# Fitting a minibinder to the edge of a PIN domain

A tyrosine sits on a strand at the heart of this binding site, offering an aromatic ring to lean on and a hydroxyl to hydrogen-bond with. It belongs to a PIN domain-containing protein from Actinomycetota, the target for a series of variants of an 82-residue minibinder.

Target sequence: MSNRYVTSNIAPGDSKVKQKVALDSTAILERYIPGKNRDLVLDEMTKSDYWIATELVKTEVLLTLHRAAVSPTHYEELSQAFKRDWDLFYVIPFDSRCMDHATRIGAQYGLKLVDALHLAALDRIPRPLKYVTFDHRQISAAGELGIEVIAPSSIN

Starting binder: MSNLSKEERLRRAAEEAKRVLREEIENGDLTLEEAKDIMSEIIKKYDIGVFFLLKKIPGGVSVGIGFDNDPENDLVEFDVNV

Folding the sequences together gives this model.
Amino acid sequence: MSNRYVTSNIAPGDSKVKQKVALDSTAILERYIPGKNRDLVLDEMTKSDYWIATELVKTEVLLTLHRAAVSPTHYEELSQAFKRDWDLFYVIPFDSRCMDHATRIGAQYGLKLVDALHLAALDRIPRPLKYVTFDHRQISAAGELGIEVIAPSSIN
Amino acid sequence: MSNLSKEERLRRAAEEAKRVLREEIENGDLTLEEAKDIMSEIIKKYDIGVFFLLKKIPGGVSVGIGFDNDPENDLVEFDVNV
């Protein structure tokens, strides 16, 4: 008897390999405060079956929307748009194993705490895994961990 | 110490997660933060070196559970909704 508790979103005849994209706040923010990288972010999200973020990303996005908004009403509009989209993300919480791993990654790659936490959480996800980020500090470490980093050219 | 394989412990953790999350959804609306707290307690109980992913869906949550950095095992995925 098959496991009746397992649900797949893959239709019959499709690839069984799930396309997973993780995003940090620098990438997700392109959806609400558009810049030159918005099309890159939207394209990568459209290509993927799973949108993944760590639990800290929500706070990082909301804090940035607070800073960018010109009024309480503007903040409410931006944050509600983000909160609706956040329901579509698979969220990785931090636990003690993640915190321990973040210590090792941070020490190994010279990362600040928040960057180390993000990468420690993402390192748990089965590969292949894409990661859209514009934070240059994470790019080398993520690549060393076997994560496919999607970052724009500095010219664009 | 248990004779149970880590795969069997994961299956039991998934079964308990489905039961507990369904009870909470039936008792009221379930937020992602509440689902996170429930999953954290279950994963700790089974002590099997796993992580989880959570997504809000209509009437419930979608759950993925996997072993830390184990390329031989994909996520165990299920939805819980009413």

All structures and binding outcomes here come from a model's predictions, and none has been measured in the lab.

The tyrosine is target Y90. The binder's first strand runs alongside it, with binder L54 making a backbone hydrogen bond to target V91. The target also presents hydrophobic I92, P93 and I125, and positively charged R97 and R124. Each variant is built on the running best, initially the starting design, and every replacement is in the binder.

## 1. G49E

What happens when a loop glycine becomes glutamate? Prediction: G49E sends computed binding sharply up.

The glycine only grazes target R97, whereas glutamate has a side chain to rest against it. An acid beside that positive charge plausibly explains the gain. G49E is carried forward.

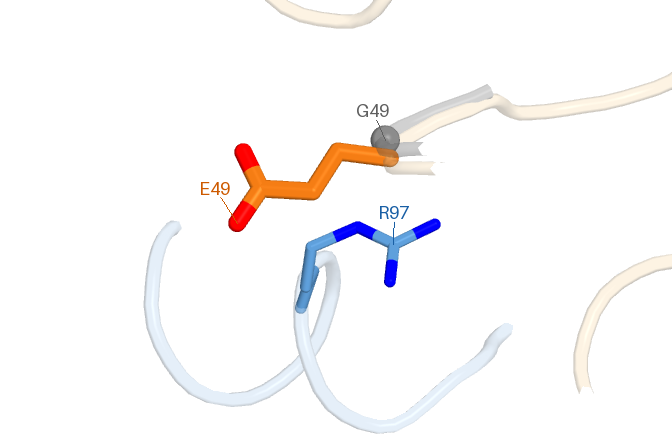
G49E beside target R97, with the old residue in gray, the new side chain in orange and the target in blue. The close-ups each come from a single predicted structure, whose polar contacts are dashed; the description keeps to bonds found in a majority of the models.

## 2. K55M

How does methionine compare with lysine on the first strand? Prediction: with K55M, predicted affinity is far lower.

Both side chains lie against target L88, F89 and Y90, but the binder shifts. Methionine offers similar length without the charged tip, which suggests that the tip matters. K55 stays.

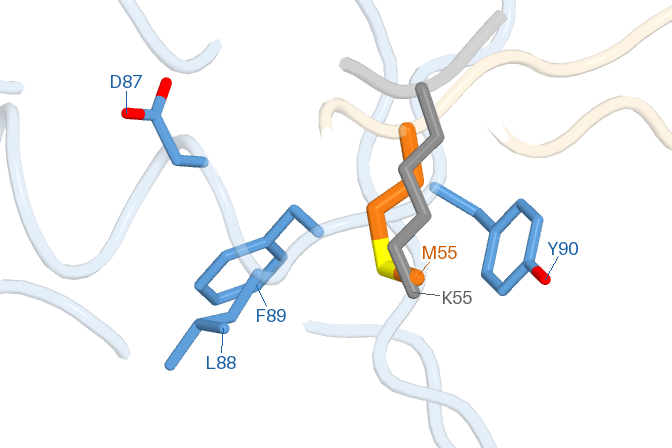
K55M with target D87, L88, F89 and Y90.

## 3. L53V

What does a shorter side chain do in the middle of that strand? Prediction: L53V is strongly disfavored by the calculation.

Leucine spans target Y90, I92 and I125. In a shifted pose, valine touches Y90, V91 and I92 but loses I125. It is probably too short to cover this hydrophobic patch, and leucine is retained.

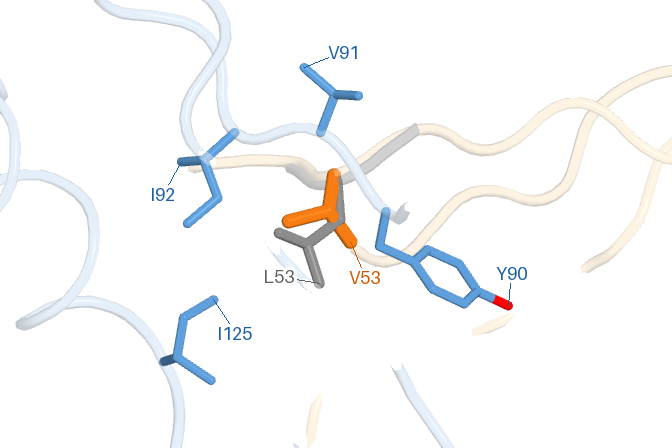
L53V with target Y90, V91, I92 and I125.

## 4. E49W/L54Y

What about aromatic rings in both the loop and the first strand? Prediction: E49W/L54Y reduces predicted binding.

Tryptophan still leans on target R97, though without a complementary charge, and tyrosine keeps the backbone bond to target V91. Binder E33 also comes close to target E55, a potentially repulsive pairing. Either electrostatic change could contribute, and neither replacement is kept.

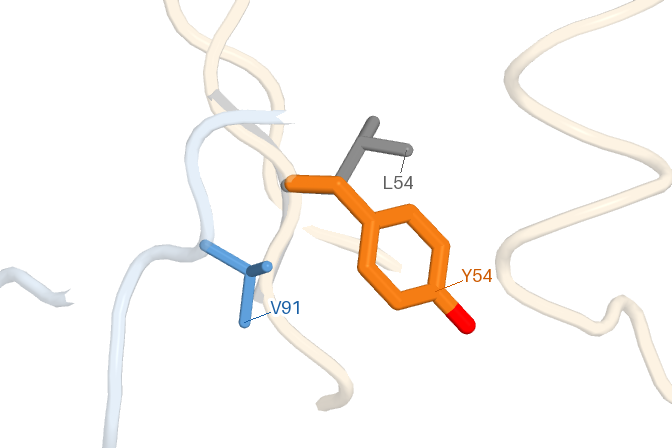
L54Y next to target V91.

## 5. L53H

How does histidine fare at position 53? Prediction: the modelled interface deteriorates badly with L53H.

The binder can no longer be placed reliably, so its new contacts are unknown. A polar ring is presumably a poor substitute for leucine among target Y90, I92 and I125. The running best stands.

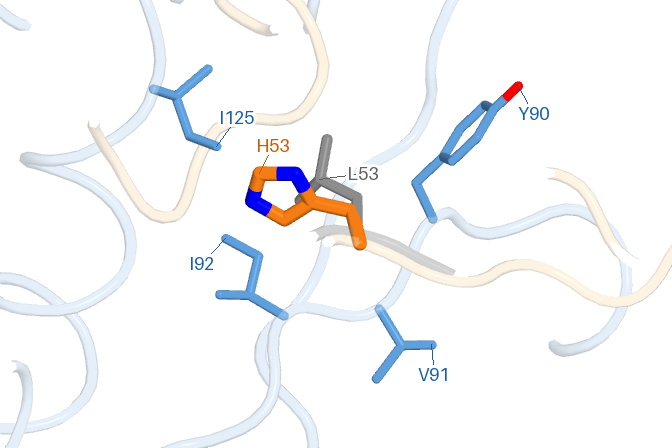
L53H overlaid on the earlier pose, with target Y90, V91, I92 and I125.

## 6. F51M/L54Q

What if two first-strand residues become more flexible? Prediction: computed binding goes steeply down for F51M/L54Q.

In the running best, F51 rests on target R124 and I125, while L54 pairs with the backbone of target V91. The variant yields no trustworthy pose, leaving the loss unassigned to either replacement. Both are dropped.

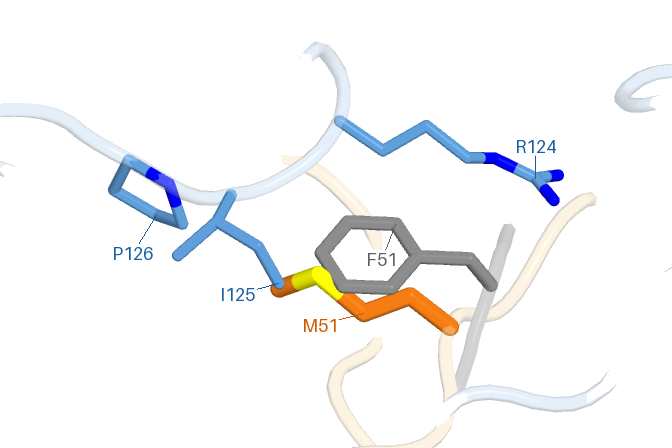
F51M overlaid on the earlier pose, with target R124, I125 and P126.

## 7. D68E/E77L

What follows from lengthening one acid and making another hydrophobic? Prediction: D68E/E77L has lower predicted affinity.

Loop residue 68 keeps its salt bridge to target R124 and adds contact with R97. On the third strand, leucine touches target Y50 and Y90 but gives up glutamate's hydrogen bond to Y50. That bond may be worth more than the added packing, though the pair does not isolate it. Neither is adopted.

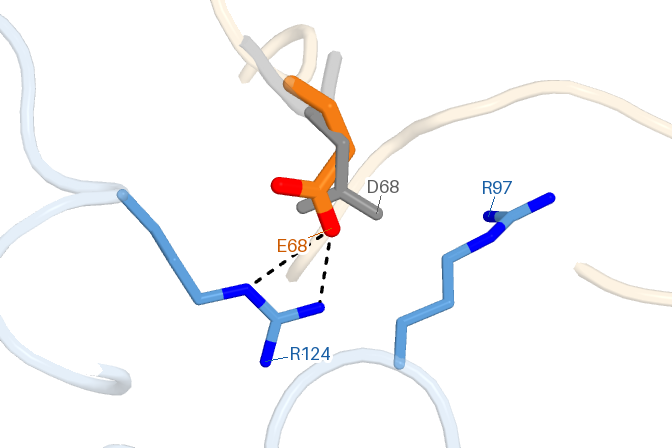
D68E with target R97 and R124.

## 8. L54Y/D68Q

How does tyrosine at 54 combine with a neutral amide at 68? Prediction: the calculation disfavors L54Y/D68Q.

Tyrosine keeps the backbone bond and packs against target V91 and P93. As the pose moves, binder F51 meets target P126, binder E77 leans on target Y50, and binder D74 forms a salt bridge with target K20. Glutamine, however, only touches target R124 where aspartate made a salt bridge, a loss that may outweigh these additions. The pair is set aside.

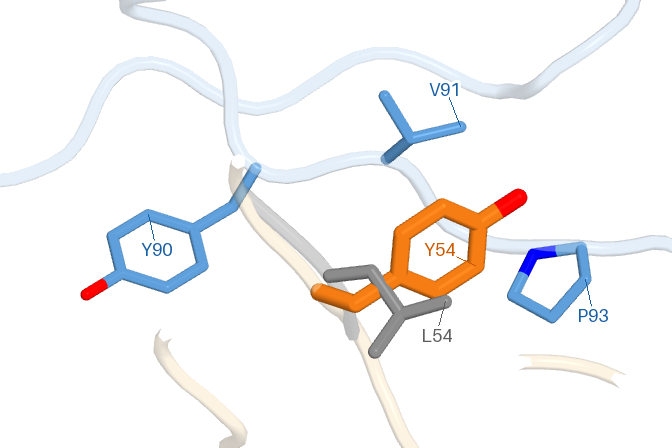
L54Y with target Y90, V91 and P93.

## 9. E49S/S62R

What about serine in the loop and arginine on the second strand? Prediction: predicted binding is reduced by E49S/S62R.

The binder shifts, and R62 both touches and hydrogen-bonds to target Y90, as S62 did. S49 hydrogen-bonds to target R97 but lacks glutamate's charge, one possible source of the decline. The running best still carries only G49E.

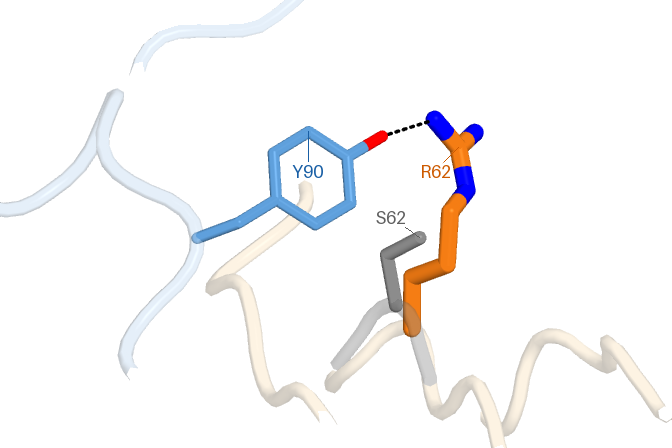
S62R beside target Y90.

## 10. S62R/G64A

And if that arginine comes with a nearby alanine instead? Prediction: the modelled interface improves with S62R/G64A.

R62 preserves the hydrogen bond and packing with target Y90, while residue 64 makes no consistent target contact before or after. The pose adjusts so that binder L53 also reaches target I52. Alanine may steady the second strand better than glycine, but its effect is not tested alone. Both replacements join the running best.

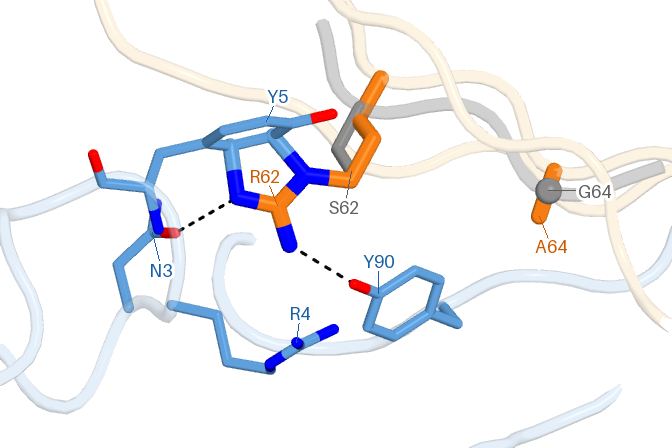
S62R/G64A with target N3, R4, Y5 and Y90.

## 11. K55L

How does leucine do at position 55? Prediction: K55L makes predicted affinity much lower.

Leucine touches target L88, F89 and Y90 just as lysine does, but the binder moves and its L53 loses target I52. As with methionine, hydrophobic contact alone seems unable to replace lysine, which stays.

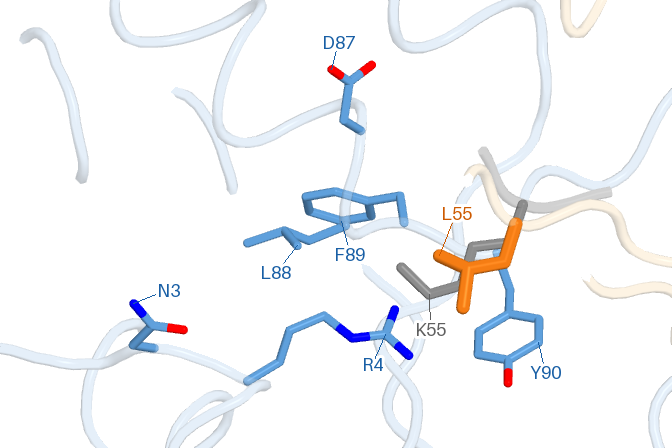
K55L with target N3, R4, D87, L88, F89 and Y90.

## 12. F51V/K56R

What comes of a smaller hydrophobe and a different positive residue on the first strand? Prediction: F51V/K56R is favored by the calculation.

Valine retains phenylalanine's contacts with target R124 and I125, and arginine lies against target D87 as lysine did. In the shifted pose, binder V50 gains a backbone hydrogen bond to target R124, binder D68 packs against that same arginine, and binder A64 reaches target Y90. Less bulk at 51 might let the surfaces settle closer, although K56R could also contribute. Both are carried forward.

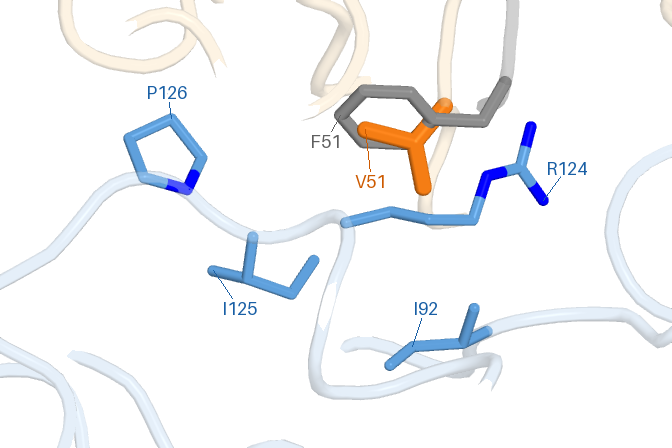
F51V with target I92, R124, I125 and P126.

## 13. K55V/D74S

What if a strand lysine and a loop aspartate both become neutral? Prediction: computed binding goes far down with K55V/D74S.

Valine remains against target L88, F89 and Y90. Serine loses the salt bridge to target K20 and only brushes P126. Binder D68 gains contact with target R97, but binder N69 loses its backbone bond to target R124. The result fits the earlier losses at 55, though D74S may share responsibility. Neither is kept.

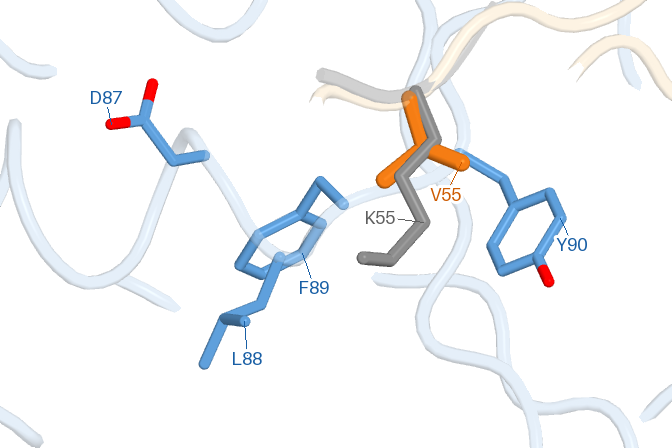
K55V with target D87, L88, F89 and Y90.

## 14. L54F/N69F

What do phenylalanines bring to the first strand and a loop? Prediction: L54F/N69F leaves predicted binding essentially unchanged.

F54 keeps the backbone bond to target V91 and adds contact with P93. Residue 69 trades its backbone bond to target R124 for packing against H101, D123 and R124. Gains and losses may cancel, and the running best stays as it is.

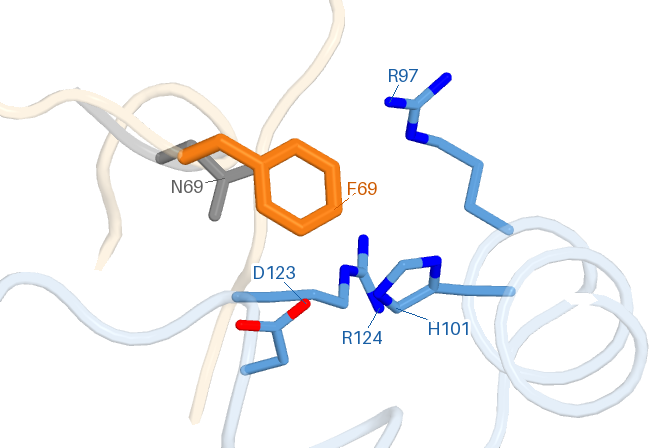
N69F with target R97, H101, D123 and R124.

## 15. V50Q/K55F

How does the first strand take a glutamine and a phenylalanine? Prediction: with V50Q/K55F, the modelled interface deteriorates severely.

No dependable pose emerges, so the fate of V50's bond to target R124 and K55's contacts with target L88, F89 and Y90 is unknown. Removing lysine is again a likely cause, but V50Q cannot be cleared. Both are discarded.

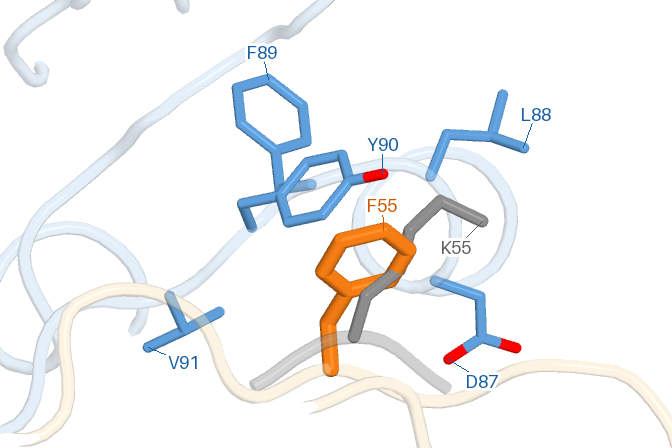
K55F overlaid on the earlier pose, with target D87, L88, F89, Y90 and V91.

## 16. K36T

What happens when a lysine on the second helix becomes threonine? Prediction: computed binding holds about level with K36T.

Contact with target P93 survives, while the salt bridge to target E55 disappears. That bridge apparently adds little. K36 is retained.

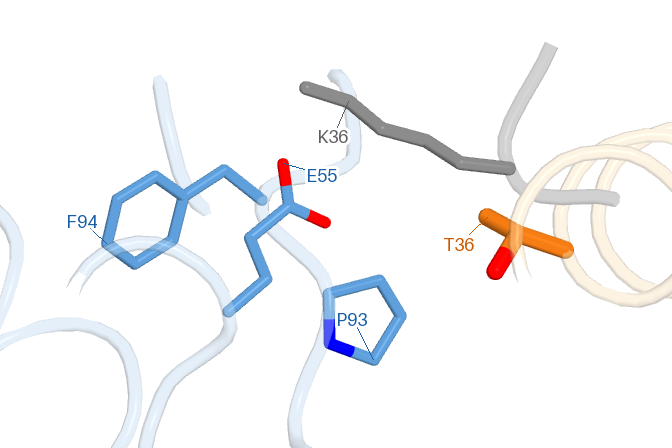
K36T with target E55, P93 and F94.

## What this target wants from a binder

The best design overall is variant 12, which carries G49E/F51V/K56R/S62R/G64A. Its interface is modelled with confidence, and its predicted affinity is far higher than the starting design's.

Final binder: MSNLSKEERLRRAAEEAKRVLREEIENGDLTLEEAKDIMSEIIKKYDIEVVFLLKRIPGGVRVAIGFDNDPENDLVEFDVNV

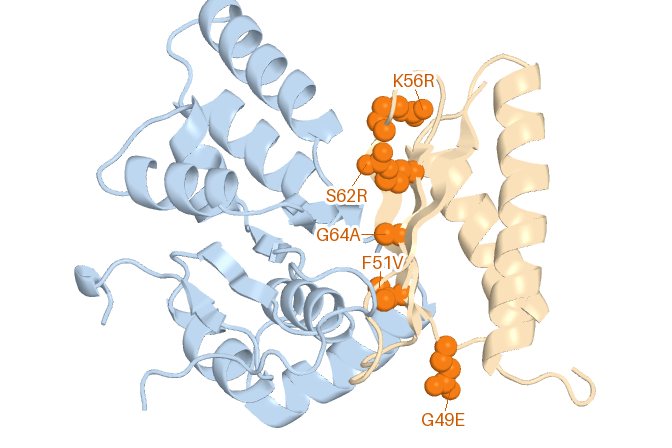
The final complex, with the target in pale blue, the binder in pale orange and side chains that differ from the start as orange spheres.

The predictions favor a binder strand paired with target V91 through the backbone of residue 54, flanked by leucine at 53 and lysine at 55. Leucine covers target I52, Y90, I92 and I125. Lysine lies along target L88, F89 and Y90, and its charge appears important, although the contacts do not show why.

Near target R97 and R124, the calculation favors acids at binder 49 and 68, with G49E the only gain traced to a single replacement. Both acids form salt bridges in the final model. Binder V51 with R56, and R62 with A64, are favored as pairs. The best design also keeps binder D74 against target K20, and binder E77 hydrogen-bonded to target Y50 and Y90.

The predictions argue against hydrophobic replacements at 55, against valine or histidine at 53 and, more tentatively, against removing the charge at 49 or 68. Extra aromatic bulk at 54 brings no predicted gain in any combination tried.